The target is a Fur family transcriptional regulator from Azovibrio restrictus.

Target sequence: MPRLNDDTLHIRLQRLYQAGLRPTLQRLSVLGVLETLGQDSFSVEQLFQTLRQHQQPISLTTVYRVLHDFETAGFLTRQWMDGNRASYLYHPWHMPRLILRLVCRCCGRQELVDDPELLERLRQQAAHLGMETTGATLYGQCRHCNAATKEEVLKRA

Starting minibinder sequence: DKRYARFLRDLLEILEEAAKNNPKSKEARKVVRAFKKLAKEFEKIASDTGNGKVLFLKVVRELIRELKKSGNDAFKQVIRIAEAILKLAEKEQ

Folding the sequences together gives this model.
């Protein structure tokens, strides 16, 4: 494989050291998979299955422990918890952690906004008002639900 | 010097972790034992000579050479990690 962009292992090592985490095969394996996910959210099941596909000998218990350490270190943020499932967002070493979600009030569809300038302005406004924030939610109506509403109105006309 | 000793201790633990995944290999146990001895000697020799970086690079390169010579698939990731640690150490002039 090309040597271009093949330096990521030493970057992962440096990141672990800077966070006070001793490098282990298990931590490096998990971090390597997380870097392939980028900004995508993931479940623990998805991560575990991907690790198994790469023939990494890691238990589910160890995966939870590694994710806990990484969350504490700020490498990822827990987004969602409904009692038996967690969703995480991985933060690449050069990206901020502020999240903006759009939620459809009608169907519950969620989208993540990836606009660093907007997110920074939101953070600055919150800080000006005396708040540190990890996220924001905008509620609206998605295009599908809006079209369904217009169709119902036209039928009655 | 303390930093290079830490790198060697971390590598030793990674090597031991990899060896546990192949517990029947006498070759793996021999490599672990030999490297453990080298890591101990590094701390003694580095304090005496003041050339900790040069000695560290030689020790890690010899570890990589021995792991490649063994041909054991269990050490593939250890080799890559050791090479990455060399890269970190060379950057830190």
């Amino acid at each position: 494989m090309p040597r271009l962009n093949d330096d990521t292992l030493h970057i992962r090592l440096q990141r672990l050291y800077q966070a006070g985490l001793r490098p282990t095969l298990q931590r490096l394996s998990v971090l390597g998979v997380l870097e392939t996910l980028g900004q995508d959210s993931f479940s623990v099941e998805q991560l575990f299955q991907t690790l198994r596909q790469h023939q990494q000998p890691i238990s589910l218990t160890t995966v939870y422990r590694v994710l806990h350490d990484f969350e504490t270190a700020g490498f990822l943020t827990r987004q969602w918890m409904d009692g038996n499932r967690a969703s995480y967002l991985y933060h690449p070493w050069h990206m901020p952690r502020l999240i903006l979600r759009l939620v459809c009030r009608c169907c519950g569809r969620q989208e993540l906004v990836d606009d660093p300038e907007l997110l920074e302005r939101l953070r600055q406004q919150a800080a000006h008002l005396g708040m540190e924030t990890t996220g924001a939610t905008l509620y609206g109506q998605c295009r599908h639900c809006n079209a369904a509403t217009k169709e119902e109105v036209l039928k009655r006309a | 010097d303390k930093r290079y000793a830490r790198f060697l201790r971390d590598l030793l633990e990674i090597l031991e972790e990899a060896a546990k995944n192949n517990p029947k290999s006498k070759e793996a146990r021999k490599v672990v034992r030999a490297f453990k001895k080298l890591a101990k000697e590094f701390e003694k020799i580095a304090s005496d000579t003041g050339n900790g970086k040069v000695l560290f690079l030689k020790v890690v390169r010899e570890l990589i050479r021995e792991l490649k010579k063994s041909g054991n698939d269990a050490f593939k990731q250890v080799i890559r990690i050791a090479e990455a640690i060399l890269k970190l150490a060379e950057k830190e002039q």

All structures and binding effects described here are computed, not measured.

The first step, Ile14Val + Gln77Met, changes two binder residues at target Leu25: Ile14 rests against it and Gln77 grazes it. After these mutations, the binder is predicted to hold the target far more loosely, and the starting design remains the current lead. Val14 still meets Leu25, and Met77 lies against target Leu9 and Leu25, but binder Glu83 now sits near target Asp6. That repulsion, or the smaller side chain at position 14, may outweigh the added contact.

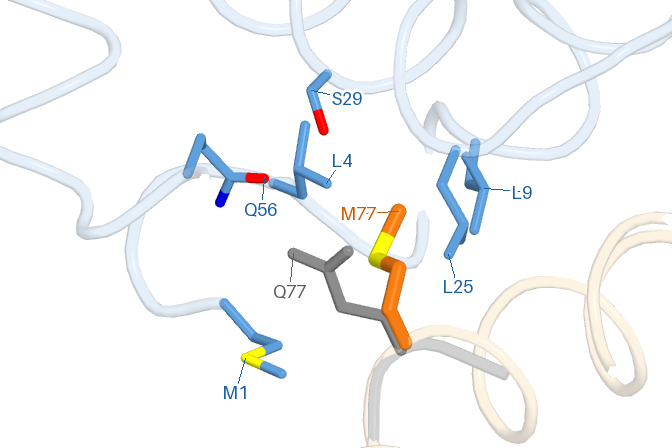
Gln77Met is shown near target Leu9, Leu25 and Ser29, with the old side chain gray, the new one orange and target residues blue. Here and below, any dashes link polar atoms that lie close in one sampled model; a bond that most other predictions lack is treated as absent in the text.

In Phe7Met + Asp10Val + Gln77Asn, the binder gives up a ring that leans on target Tyr17, an aspartate that hydrogen-bonds to Tyr17 and touches target Arg22 and Pro23, and the glutamine beside Leu25. Predicted binding gets much worse. No reliable pose emerges, possibly because valine cannot supply the hydrogen bond.

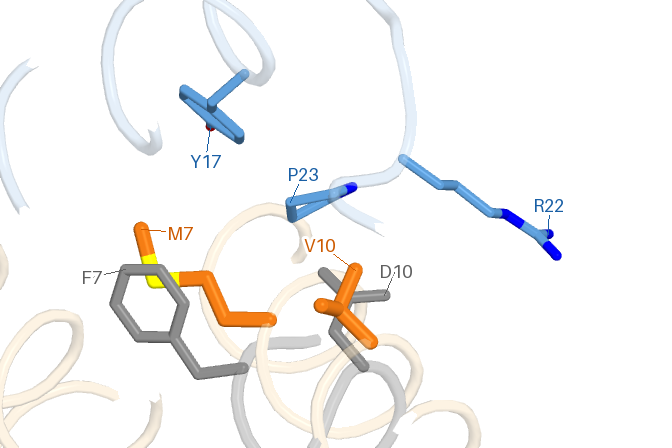
Asp10Val and Phe7Met are shown with target Tyr17, Arg22 and Pro23.

Glu17Asp + Leu88Phe alters binder Glu17, which hydrogen-bonds to the backbone of target Leu25 and Gln26, and binder Leu88, which nestles among target His10, Leu13 and Gln14. Incorporating the pair is expected to reduce affinity sharply, and the binder cannot be placed with confidence. Aspartate may be too short to reach the backbone, or phenylalanine too bulky for its site.

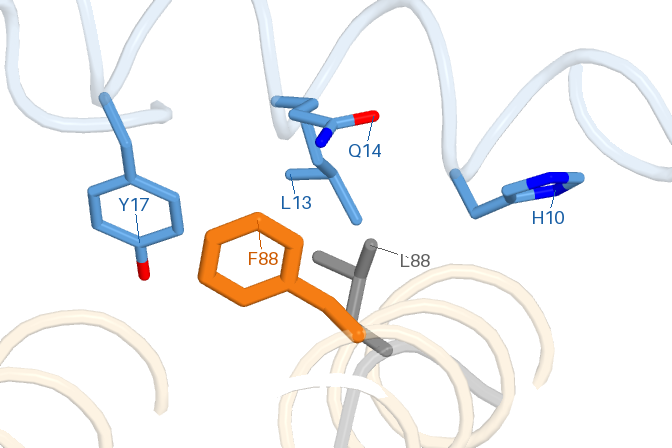
Leu88Phe is shown among target His10, Leu13, Gln14 and Tyr17.

Glu17Asp + Ala84Gly + Lys91Ser shortens the same glutamate, along with binder Ala84, which sits against target Leu9 and His10, and binder Lys91, which hydrogen-bonds to His10. This design falls far short of the current lead in the predictions and has no dependable pose. All three side chains lose reach, and glycine may also destabilize the fourth helix.

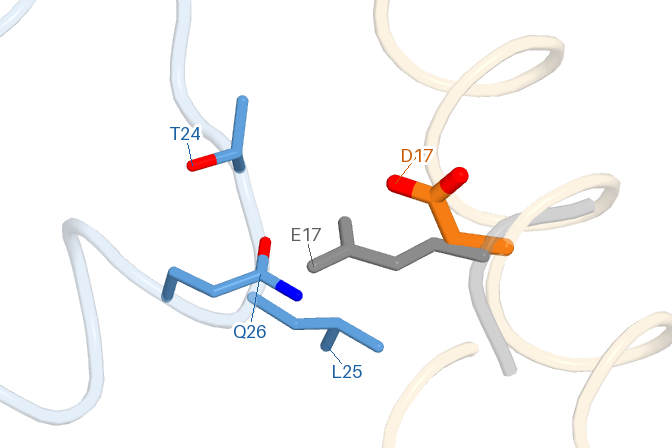
Glu17Asp is shown beside target Thr24, Leu25 and Gln26.

The next step is Glu16Ala + Ile81Val. Binder Glu16 has no stable contact, whereas Ile81 presses on target Leu13 and Leu28. Grafting these mutations onto the current lead improves its predicted grip, and both are carried forward. Val81 retains only Leu13, and binder Glu13 loses its salt bridge to target Arg22, so the contacts do not explain the gain. Alanine's preference for helices may contribute.

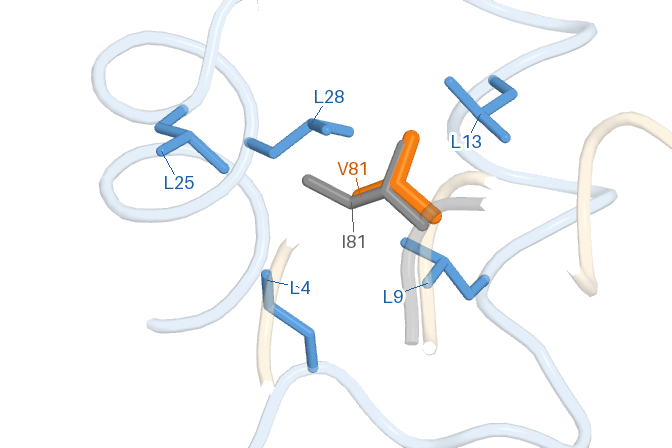
Ile81Val is shown among target leucines, including Leu13 and Leu28.

Phe7Met + Ala34Arg + Ile45Leu replaces the ring against target Tyr17 and two residues of the binder's second helix that lack lasting contacts. Afterwards, the modelled binder holds on about as tightly as the current lead, which is retained. Met7 also lies against Tyr17, suggesting that an aromatic ring is dispensable here. Binder Glu17 loses both backbone hydrogen bonds, with no evident net cost.

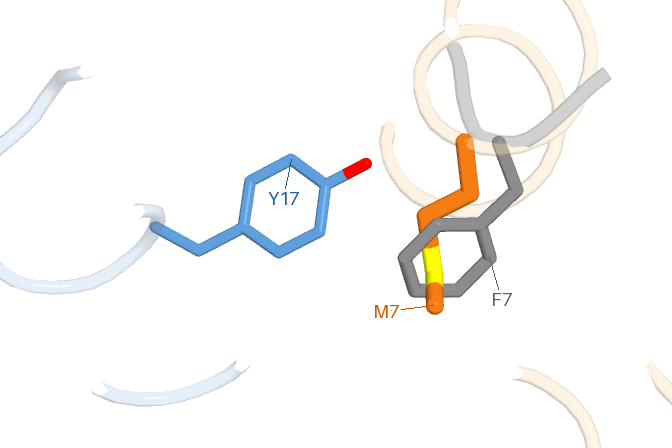
Phe7Met is shown next to target Tyr17.

Ile45Leu + Lys91Ser pairs one of those second-helix mutations with a change to binder Lys91, which now only brushes target His10. Predicted binding stays about where it was, and neither mutation is kept. Neither new residue engages the target, so the lysine's light contact appears to matter little.

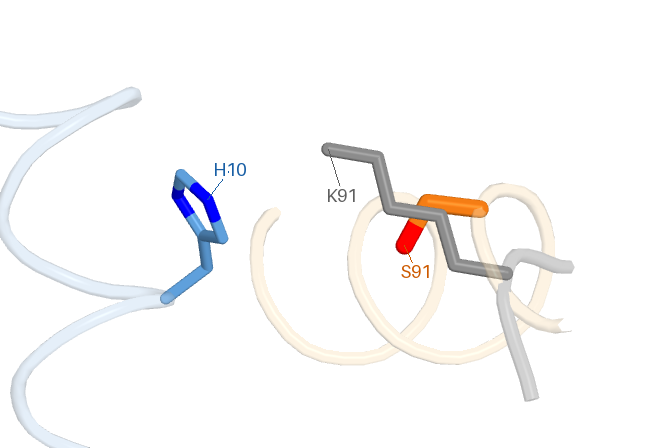
Lys91Ser is shown with target His10.

In Val81Gln + Lys87His, the outgoing binder residues rest on target Leu13 and His10, respectively. Incorporating these mutations greatly reduces computed affinity and leaves no trustworthy pose. A polar amide is probably ill-suited to the target's leucine patch, although the histidine could share the blame.

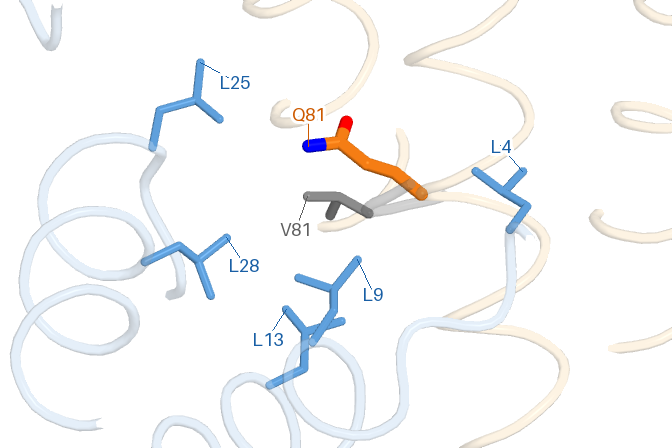
Val81Gln is shown near target Leu9, Leu13, Leu25 and Leu28.

Asp1Gln + Gly52Pro + Glu92Leu involves two residues near the binder's ends and one in its third helix, none in sustained contact with the target. The variant is predicted to underperform the current lead. The new residues make no stable contacts either, but binder Leu88 parts from target His10. An indirect effect is plausible, perhaps from proline distorting its helix.

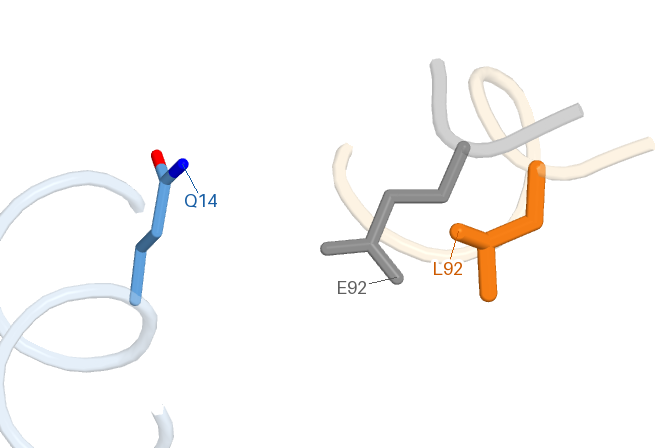
Glu92Leu is shown with target Gln14.

Asp10Asn + Glu13Met + Ala84Val changes the binder's hydrogen-bond partner for target Tyr17, a glutamate that now skims target Arg22, and the alanine against target Leu9 and His10. After this step, the binder is expected to hold on much more loosely, and its placement is uncertain. Removing two negative charges near Arg22 may be costly, and branched valine may crowd the alanine's site.

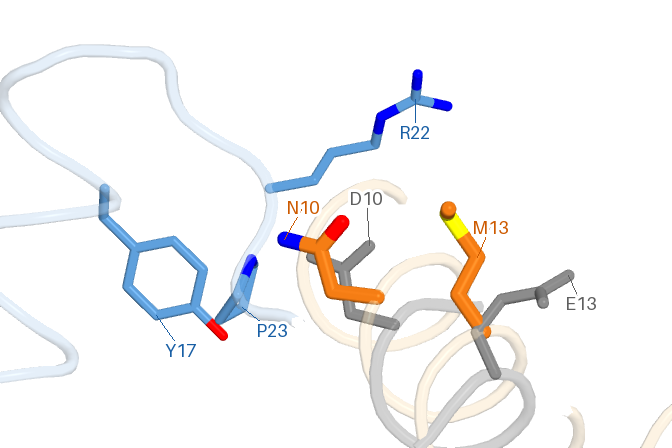
Asp10Asn and Glu13Met are shown near target Tyr17, Arg22 and Pro23.

With Glu13Phe + Glu17Ile, hydrophobic residues replace the binder glutamates that graze target Arg22 and bond to the backbone of target Leu25 and Gln26. Modelled binding gets far worse. Phe13 settles against Arg22, but Ile17 has no lasting contact, and binder Leu88 leaves target His10 and Leu13. Isoleucine's side chain cannot accept hydrogen bonds, which probably removes an anchor.

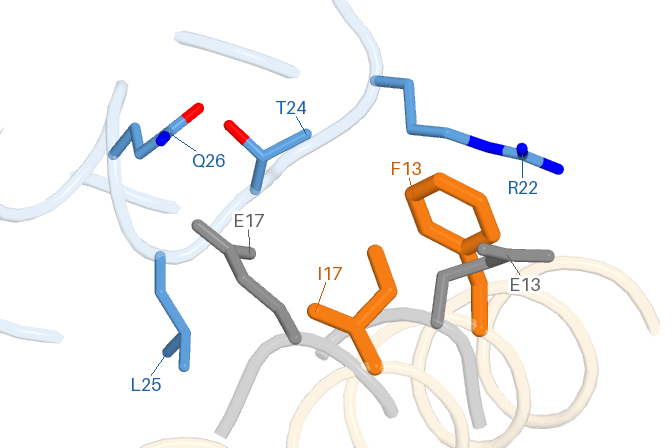
Glu17Ile and Glu13Phe are shown with target Arg22, Thr24, Leu25 and Gln26.

Glu17Asp + Lys58Ile shortens the backbone-bonding glutamate and replaces a binder lysine that has no regular target partner. Incorporating them is predicted to cut affinity severely. Asp17 merely brushes target Gln26, Ile58 stays unengaged, and binder Leu88 loses target Leu13. Since aspartate preserves the charge, reach seems to matter at position 17, though an effect of Ile58 cannot be excluded.

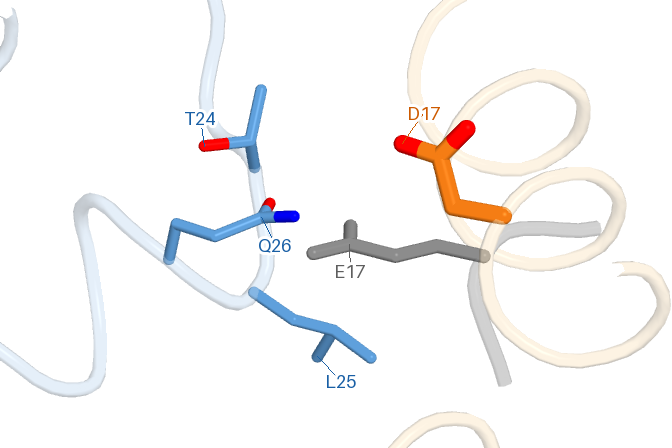
Glu17Asp is shown at the target's Thr24, Leu25 and Gln26.

Ile14Tyr + Lys87Tyr puts tyrosines where the binder meets target Leu25 and His10. The computed result is far below the current lead, with no well-defined pose. One possibility is that the space around position 14 cannot take a large ring.

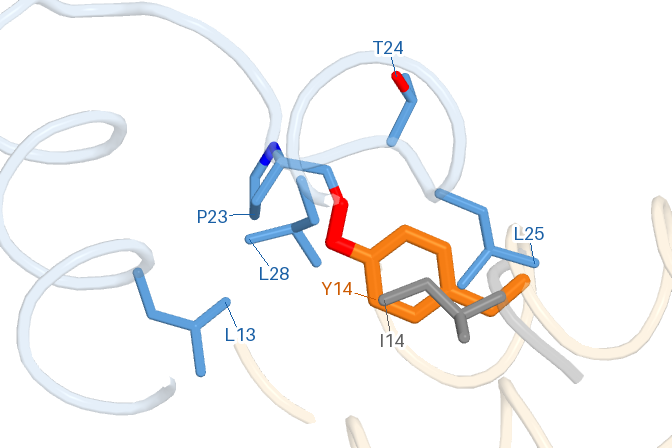
Ile14Tyr is shown near target Pro23, Thr24 and Leu25.

Ala18Met + Ala84Val + Leu88His alters three binder residues: Ala18 grazes target Leu25, Ala84 meets target Leu9 and His10, and Leu88 touches target His10, Leu13, Gln14 and Tyr17. Grafting these onto the current lead greatly loosens its predicted grip, and no convincing complex forms. Both designs containing Val84 fare badly, consistent with crowding, but the more polar His88 or larger Met18 could also be responsible.

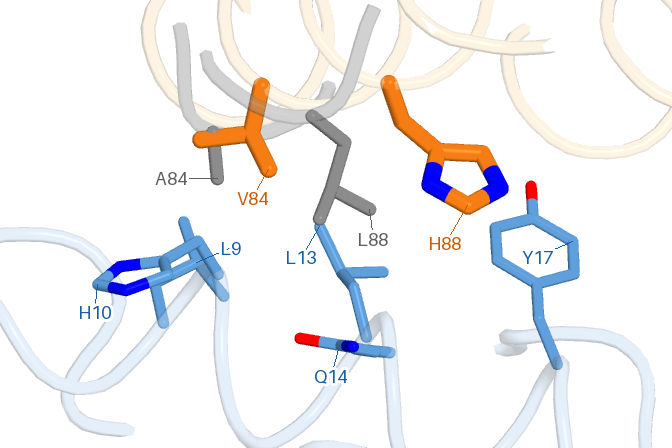
Leu88His and Ala84Val are shown with target Leu9, His10, Leu13, Gln14 and Tyr17.

Asp10Ser + Arg80Asn + Lys87Met replaces the binder aspartate bonded to target Tyr17, an arginine lightly touching target Asp6 and Leu9, and the lysine on target His10. After these mutations, the predicted hold is far weaker. The binder adopts a different pose, with Ser10 skimming target His10 and Gln14, Asn80 on target Arg22 and Met87 on target Leu25. The original residues may therefore help set its orientation.

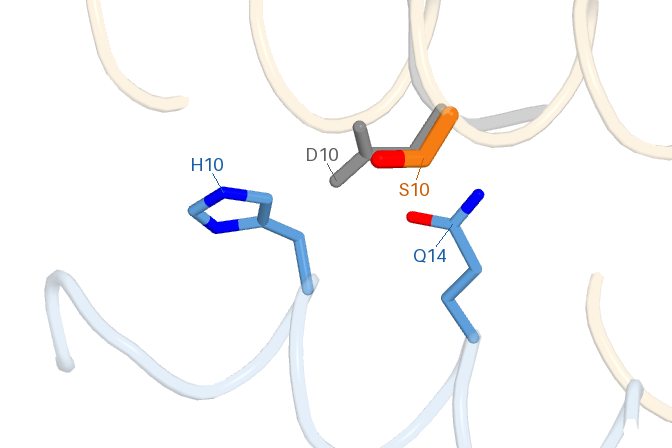
Asp10Ser is shown near target His10 and Gln14, with the earlier binder superimposed on the variant's pose.

Lys44Arg + Asp48Arg + Ile85Tyr changes two second-helix residues without stable contacts and binder Ile85, which just reaches target Leu13 and Tyr17. Predicted binding gets better, and all three mutations are kept. Tyr85 lies against both target residues and hydrogen-bonds to Tyr17, while the arginines remain unengaged. Binder Ile14, Gln77 and Lys91 gain packing with target Thr24, Leu25 and His10, respectively, whereas binder Asp10, Val81 and Leu88 lose it with target Pro23, Leu13 and His10. The tyrosine, offering both a broad ring and a hydroxyl, is the likeliest contributor, although no variant isolates it.

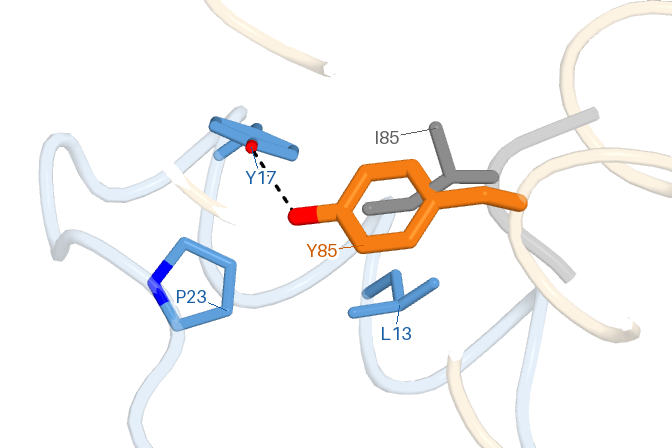
Ile85Tyr is shown with target Leu13, Tyr17 and Pro23.

The best design overall carries Glu16Ala + Lys44Arg + Asp48Arg + Ile81Val + Ile85Tyr. It is predicted to bind far better than the starting design, through a confidently modelled interface.

Final sequence: DKRYARFLRDLLEILAEAAKNNPKSKEARKVVRAFKKLAKEFERIASRTGNGKVLFLKVVRELIRELKKSGNDAFKQVIRVAEAYLKLAEKEQ

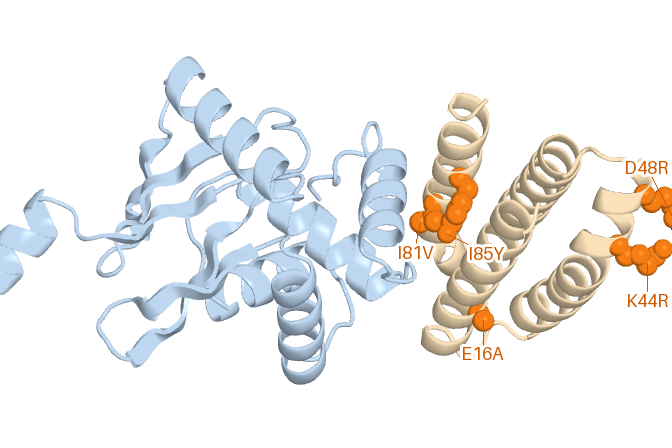
The final complex is shown with the target pale blue, the binder pale orange and side chains that differ from the start as orange spheres.

The predictions favor a binder whose first and fourth helices cover the target's Leu9, Leu13, Leu25 and Leu28, with polar anchors alongside. On the first helix, this means aspartate at position 10 for target Tyr17, glutamate at 17 to reach the backbone of target Leu25 and Gln26, isoleucine at 14, and phenylalanine or methionine at 7. On the fourth, it means a compact hydrophobic residue at 81, alanine at 84, tyrosine at 85 and leucine at 88. Binder Gln77 and Arg80 add a hydrogen bond to target Ser29 and a salt bridge to target Asp6, and binder Lys87 rests on target His10, while position 91 tolerates serine.

Because the mutations come in groups, the cautions remain inferences. The predictions disfavor designs that remove the carboxylate at binder position 10, shorten or remove it at 17, resize the side chains at 14 or 84, make 81 polar, put a ring at 88, or introduce proline into a supporting helix.